A binder to this site on a calmodulin-like protein from Enteropneusta (acorn worms) faces a mixed chemical problem: nonpolar helix faces, rich in methionine and leucine, lie among acidic side chains that are costly to strip of water. The binder here is a 126-residue nanobody. All complexes are modeled, and all binding outcomes are predictions rather than measurements.

Target sequence (possibly one domain of the protein): MGCGGSSEPPDERISEQEIYEAFRAMDIDGSGTISAEELREVVKRLGEDLTEDDIQEMVELVDENGDGEIDYGEFVKIMRS

Starting nanobody: QVQLVESGGGPVEAGGSLRLSCAASGRNFGKKAMAWFRQAPGKEREFLSVLRLTGRSTSIADSVKGRFTMSRDPAKITVYLQMNGLKPEDTAVYYCAAGNPWGLLLGYLREEYFDWGQGTQVTVSS

Numbering is sequential along each chain and follows no antibody scheme. Substitutions are always in the binder. Each mutant is made from and compared with the reference, the best design up to that point, which is initially the starting nanobody.

## Mutant 1

L to A at position 105 is predicted to be deleterious. In the reference, this CDR3 leucine rests against target V43, L46 and M58. The mutant cannot be placed reliably, plausibly because a methyl group leaves that nonpolar patch unfilled.

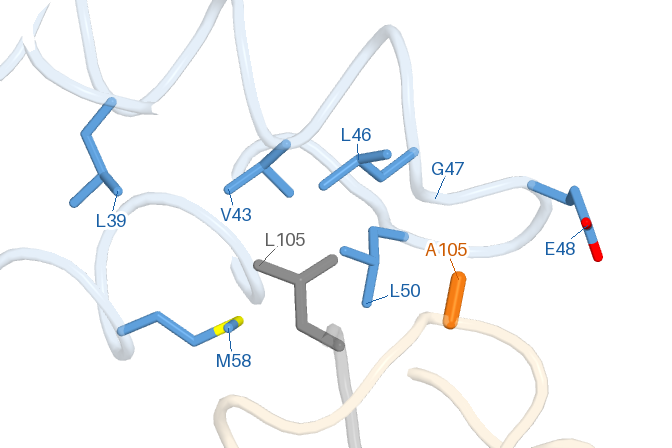
L to A at position 105 near target V43, L46 and M58, with the old side chain gray, the new one orange and target residues blue. Dashes in these pictures mark polar contacts in a single prediction; the description keeps to bonds found in a majority of the models.

## Mutant 2

L to F at position 106 is predicted to be neutral. The leucine contacts target M79, whereas the ring reaches A22, M26, V42 and L46. There appears to be room for a larger group, but the wider contact brings no advantage, and leucine stays.

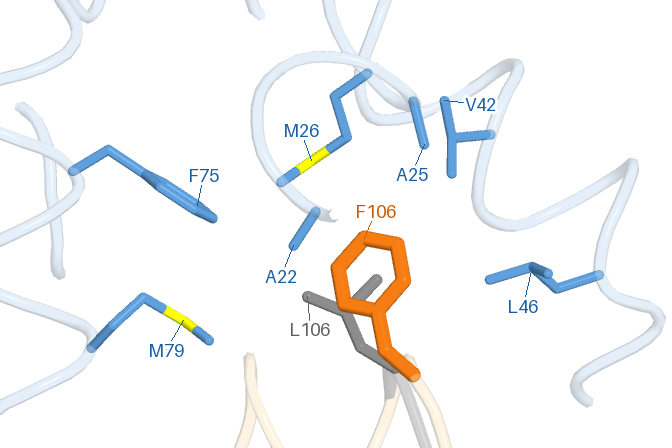
L to F at position 106, with target A22, M26, V42, L46 and M79.

## Mutant 3

With S to F at position 57, the design ranks worse. The CDR2 serine hydrogen-bonds to target D54 and the backbone of D49. Phenylalanine has no hydroxyl to offer this polar edge and may crowd it; its binding mode is uncertain.

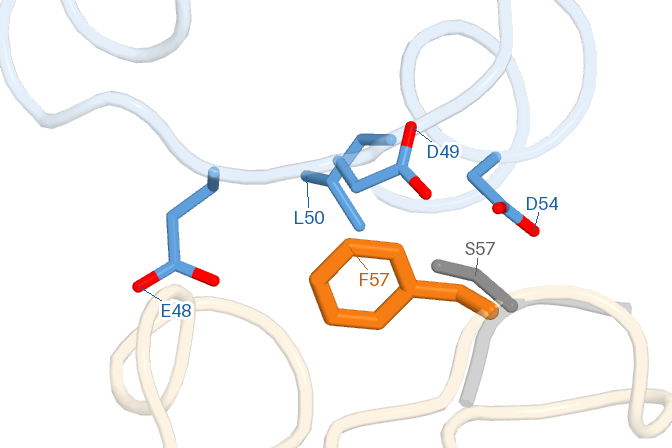
S to F at position 57, laid onto the reference pose beside target D49 and D54.

## Mutant 4

R to Y at position 52 is expected to enhance affinity. A salt bridge to target E48 is lost, while the ring keeps contact with L50 and adds D54. Binder S57 gains hydrogen bonds to target T51 and D54, and binder L105 reaches L50. A closer fit seems to outweigh the ion pair. This mutant becomes the reference.

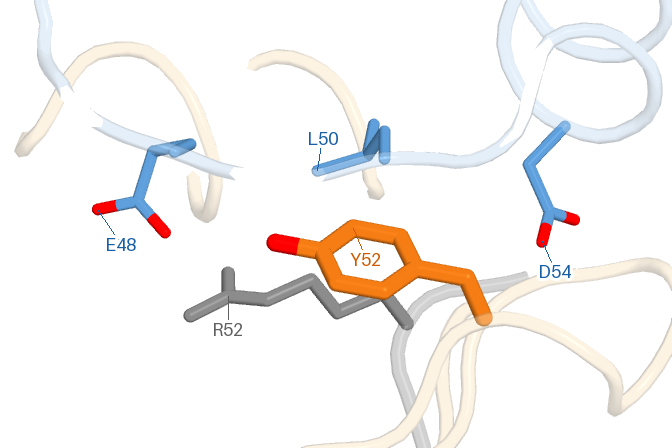
R to Y at position 52, with target E48, L50 and D54.

## Mutant 5

The substitution W to V at position 102 is predicted to weaken binding. The tryptophan sits among target M26, L39, M58, V62, I70, F75 and I78 and hydrogen-bonds to the M58 backbone. Valine probably cannot fill this pocket and has no side-chain donor. No dependable model of the complex emerges.

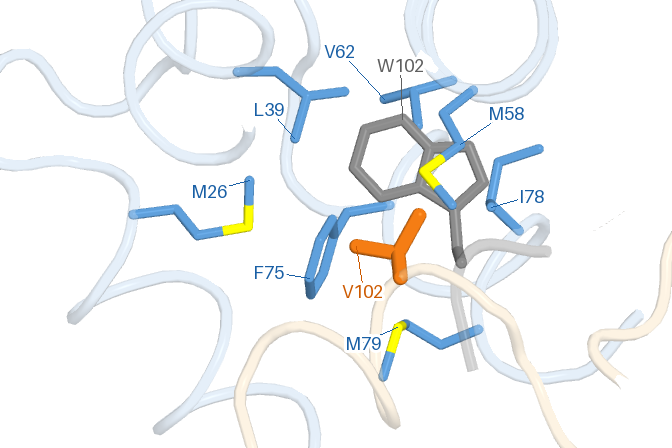
W to V at position 102, with target M26, L39, M58, V62, F75 and I78.

## Mutant 6

Together, N to T at position 100, L to N at 105 and Y to F at 108 rank far worse. Binder N100 normally hydrogen-bonds to the target's I78 backbone, and Y108 covers I14, E18, A22 and M79. An amide on the nonpolar patch of mutant 1 is a likely liability, but the pose is unresolved and no substitution is isolated.

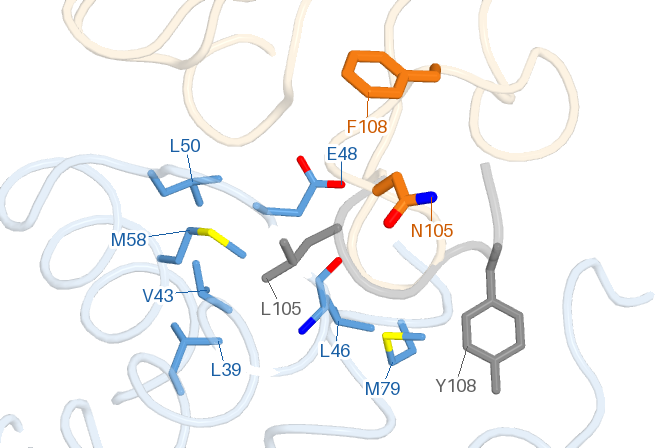
L to N at position 105 and Y to F at 108, laid onto the reference pose near target V43, L46, M58 and M79.

## Mutant 7

K to S at position 31, Y to Q at 52 and P to E at 101 are jointly predicted to be highly damaging. In the reference, K31 meets target L61, Y52 covers L50, and P101 grazes M58 and L61. Losing the ring and placing a charge near nonpolar residues could both contribute, though the mutant's placement is too uncertain to tell.

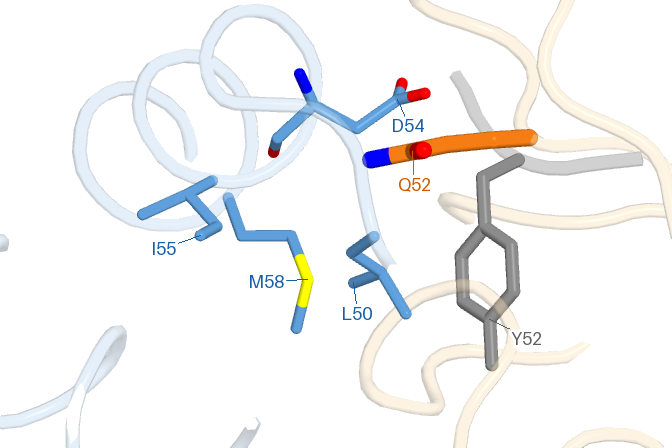
Y to Q at position 52, laid onto the reference pose near target L50 and D54.

## Mutant 8

Affinity is expected to fall sharply with K to I at position 31, L to N at 53 and S to F at 57. Binder L53 lies against target E57, M58 and L61, which asparagine should suit less well. Phenylalanine at 57, already unfavorable alone, removes a hydroxyl now bonded to target T51 and D54. The new contacts cannot be assigned reliably.

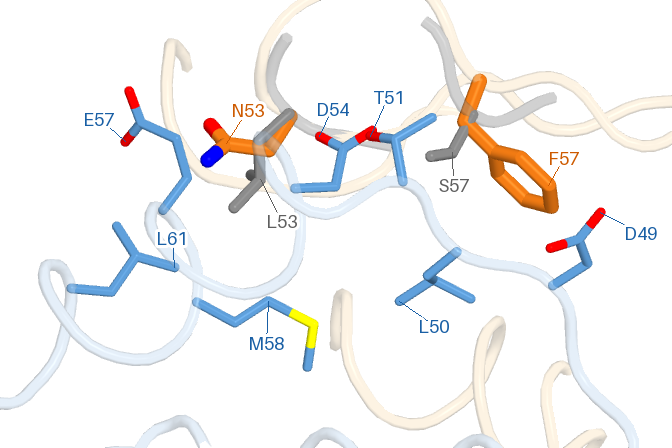
S to F at position 57 and L to N at 53, laid onto the reference pose with target T51, D54, E57, M58 and L61.

## Mutant 9

The combination of K to R at position 31, T to R at 54 and G to R at 103 is predicted to bind more tightly. R31 keeps the contact with target L61. R54 trades threonine's hydrogen bonding with target D54 for a salt bridge to E57 and a bond to the D53 backbone. Where glycine only brushed target M79, R103 lies along I14 and M79 and bonds to the M79 backbone. Added positive charge plausibly suits this acidic target, although credit cannot be divided. All three are carried forward.

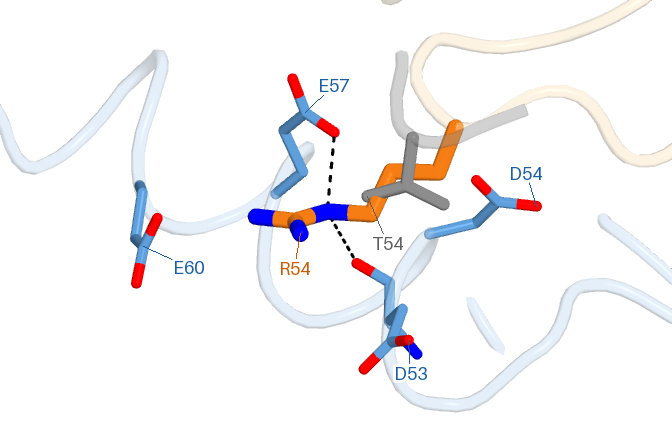
T to R at position 54, with target D53, D54, E57 and E60.

## Mutant 10

L to V at position 53, G to A at 55 and L to D at 105 rank far worse as a set. G55 has no persistent target contact, but both leucines touch M58. No trustworthy pose is obtained. Burying a carboxylate beside target V43 and L46 is the most obvious suspect, though it is not tested alone.

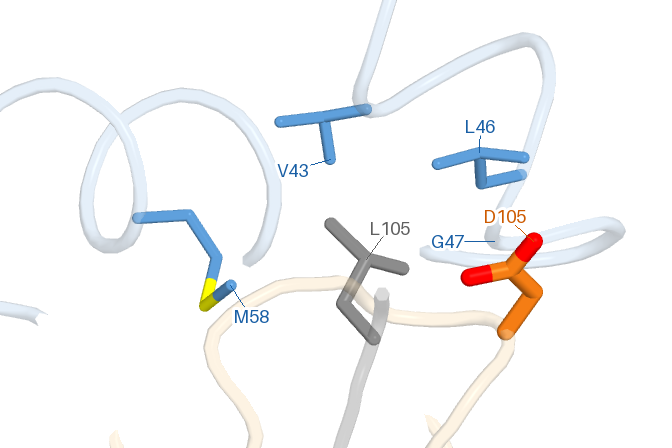
L to D at position 105, laid onto the reference pose near target V43, L46 and M58.

## Mutant 11

G to A at position 99 is predicted to be beneficial. Neither residue makes lasting contact with the target, and the only gain is a backbone hydrogen bond from binder Q1 to target E8. The contacts do not readily explain the result; alanine may stiffen the base of CDR3. The reference now includes A99.

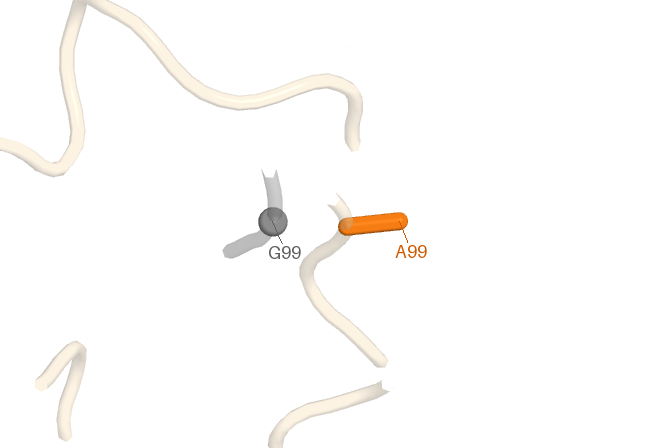
G to A at position 99, with no target residue close enough to draw.

## Mutant 12

L to V at position 106 is expected to reduce affinity. The shorter, branched side chain retains target M79 but exchanges M26 for A22. Binder W102 shifts its contacts, and R31 loses a salt bridge to target E64. Since phenylalanine is tolerated in mutant 2, the position may need at least leucine's reach.

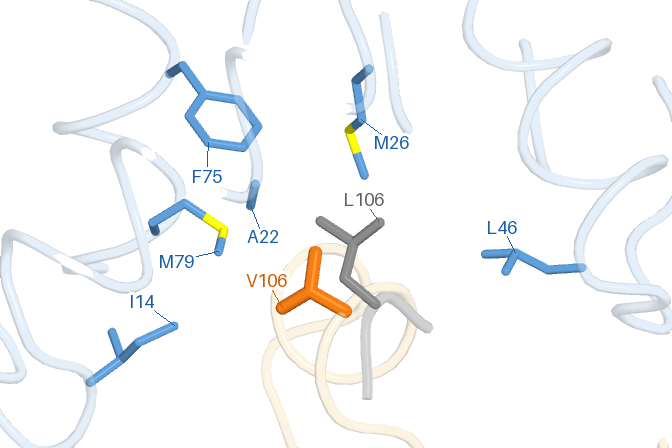
L to V at position 106, with target A22, M26 and M79.

## Mutant 13

A mutant with T to L at position 58, N to G at 100 and Y to R at 113 is predicted to bind much more weakly. Position 58 loses touch with target D49 and L50, and glycine gives up hydrogen bonds to the I78 and S81 backbones. Y113 had contacted target R13, I14 and E18; its replacement puts positive charge beside R13. Any of these could contribute.

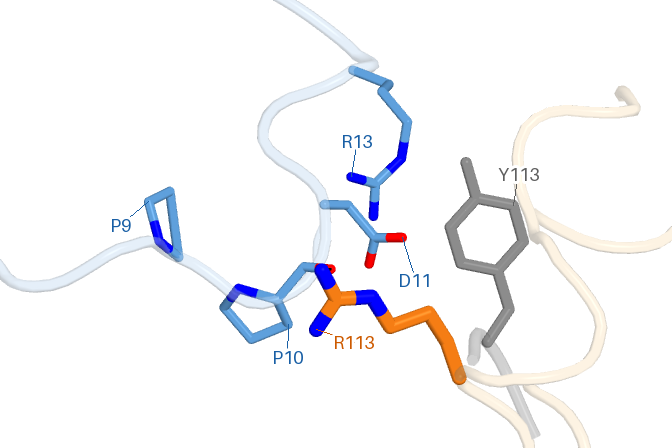
Y to R at position 113 near target D11 and R13, with the old binder laid onto the new pose.

## Mutant 14

L to E at position 53 ranks worse. Leucine contacts target E57 and M58, whereas glutamate loses M58 and brings its charge close to E57. Repulsion and lost nonpolar contact probably act together.

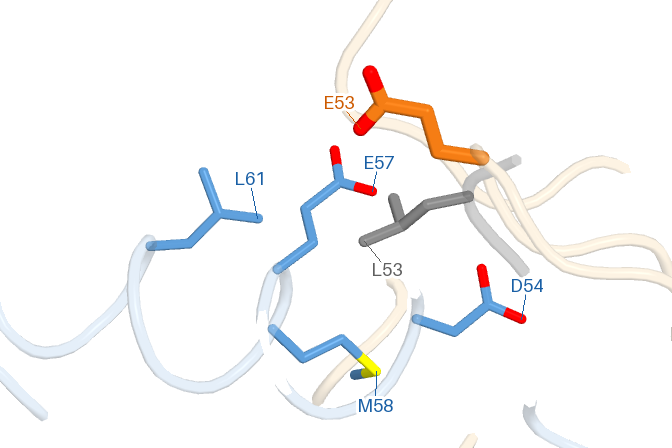
L to E at position 53, with target E57 and M58.

## Mutant 15

N to F at position 28, R to F at 103 and L to F at 105 are together predicted to be deleterious. Position 28 remains marginal, near target E8. F103 still touches target D11, I14 and M79, but lacks arginine's salt bridge to D11 and its bonds to the target backbone. F105 exchanges target L46 for L50, and binder W102 loses its hydrogen bond to M58. The added rings apparently fail to repay these losses.

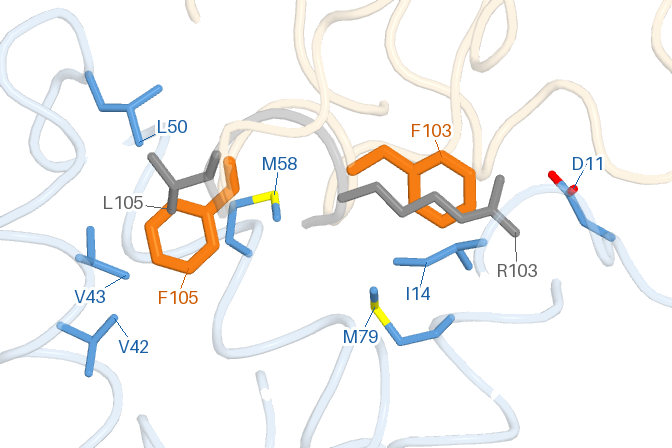
L to F at position 105 and R to F at 103, with target D11, I14, V43, L50, M58 and M79.

## Mutant 16

Weaker binding is predicted for R to F at position 31, Y to W at 52 and W to L at 102. F31 keeps target L61 but loses the E64 salt bridge, while W52 touches L50 and M58 as tyrosine does. L102 reaches only target F75 and M79, abandoning tryptophan's pocket contacts and hydrogen bond. This agrees with mutant 5, without isolating the cause.

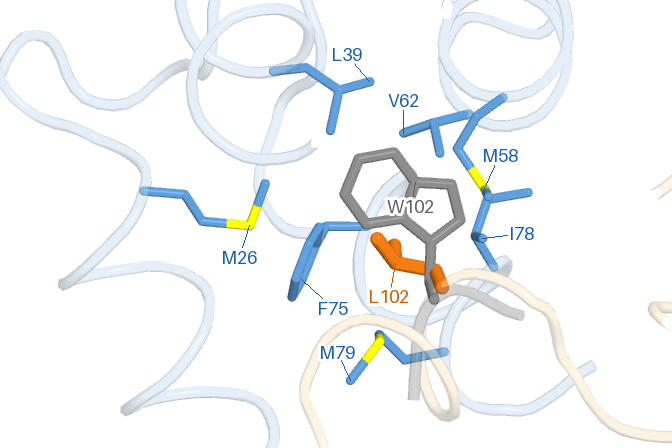
W to L at position 102, with target L39, M58, V62, F75, I78 and M79.

## Mutant 17

R to V at position 54, Y to F at 113 and F to E at 114 are collectively predicted to be advantageous. V54 gives up the salt bridge to target E57 but nestles against D53, D54 and E57. F113 loses tyrosine's contacts with R13, I14 and E18. E114 replaces a backbone hydrogen bond to target R13 with a salt bridge. That pairing may help, though no substitution is isolated. This mutant becomes the reference.

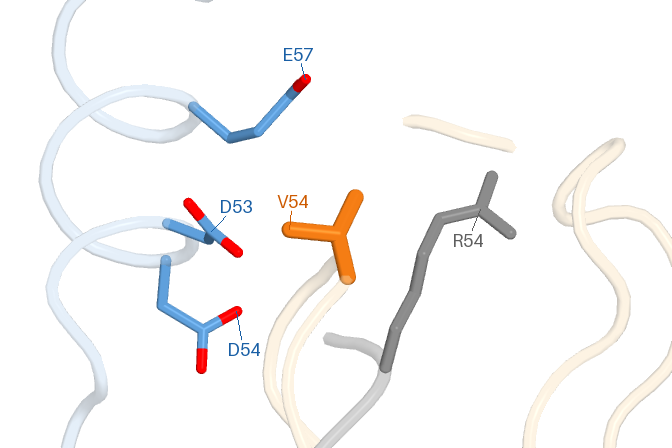
R to V at position 54, with target D53, D54 and E57.

## Mutant 18

R to S at position 110 is expected to reduce affinity greatly. The arginine forms a salt bridge with target E18, and serine makes no sustained contact. Few other contacts change, which suggests that this ion pair is an important anchor.

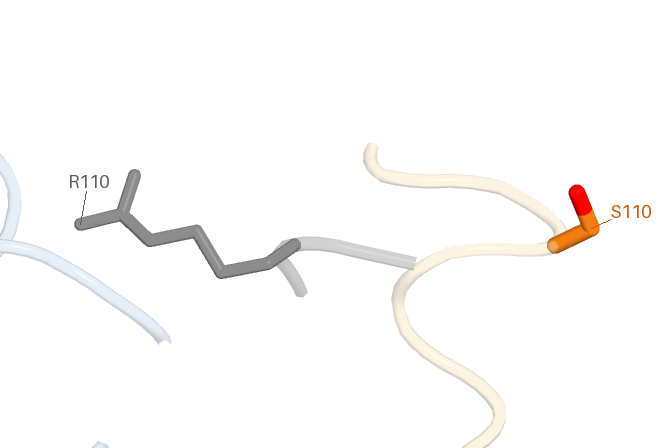
R to S at position 110, with the old binder laid onto the new pose and no target residue close enough to draw.

## Mutant 19

With V to R at position 54, E to R at 112 and E to Y at 114, the design ranks far worse. R54 forms salt bridges to target E57 and E60, while binder K76 loses its own to E57. Position 112 stays clear of the target, and Y114 forfeits the pairing with R13. Because R54 also occurs in the favorable mutant 9, the lost pairing is a likelier cause, although the effects are not separated.

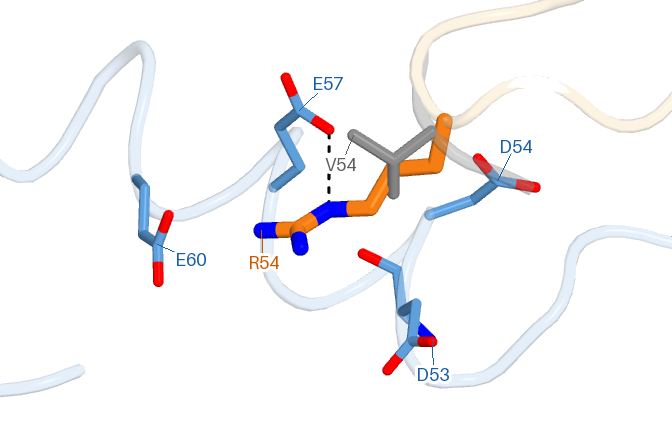
V to R at position 54, with target D53, D54, E57 and E60.

## Final design and site preferences

Mutant 17 is the best design overall. It ranks far better than the start, and its modeled interface is moderately confident. It differs from the start at R31, Y52, V54, A99, R103, F113 and E114.

Final nanobody: QVQLVESGGGPVEAGGSLRLSCAASGRNFGRKAMAWFRQAPGKEREFLSVLYLVGRSTSIADSVKGRFTMSRDPAKITVYLQMNGLKPEDTAVYYCAAANPWRLLLGYLREEFEDWGQGTQVTVSS

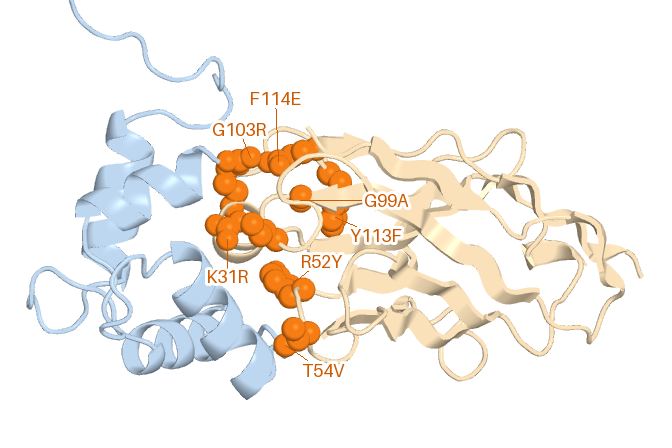
The final complex, with the target pale blue, the binder pale orange and side chains that differ from the start as orange spheres.

The predictions favor a nonpolar CDR3 core: tryptophan at 102 to fill the pocket and bond to the target's M58 backbone, leucine at 105 against V43 and L46, and leucine or phenylalanine at 106. In CDR2 they favor tyrosine at 52 over target L50, leucine at 53 against M58, and serine over phenylalanine at 57. Alanine is preferred to glycine at 99, probably indirectly.

Around this core, the models favor charges matched to local partners, most clearly binder R110 with target E18. Support for E114 opposite target R13, and for N100 and R103 bonding to the target backbone, comes only from combined substitutions. Salt bridges appear dispensable at 52 and 54. The changes to avoid, according to these predictions, are shrinking the core side chains, putting polar groups on the nonpolar patch, and placing like charges together, such as an acid beside target E57.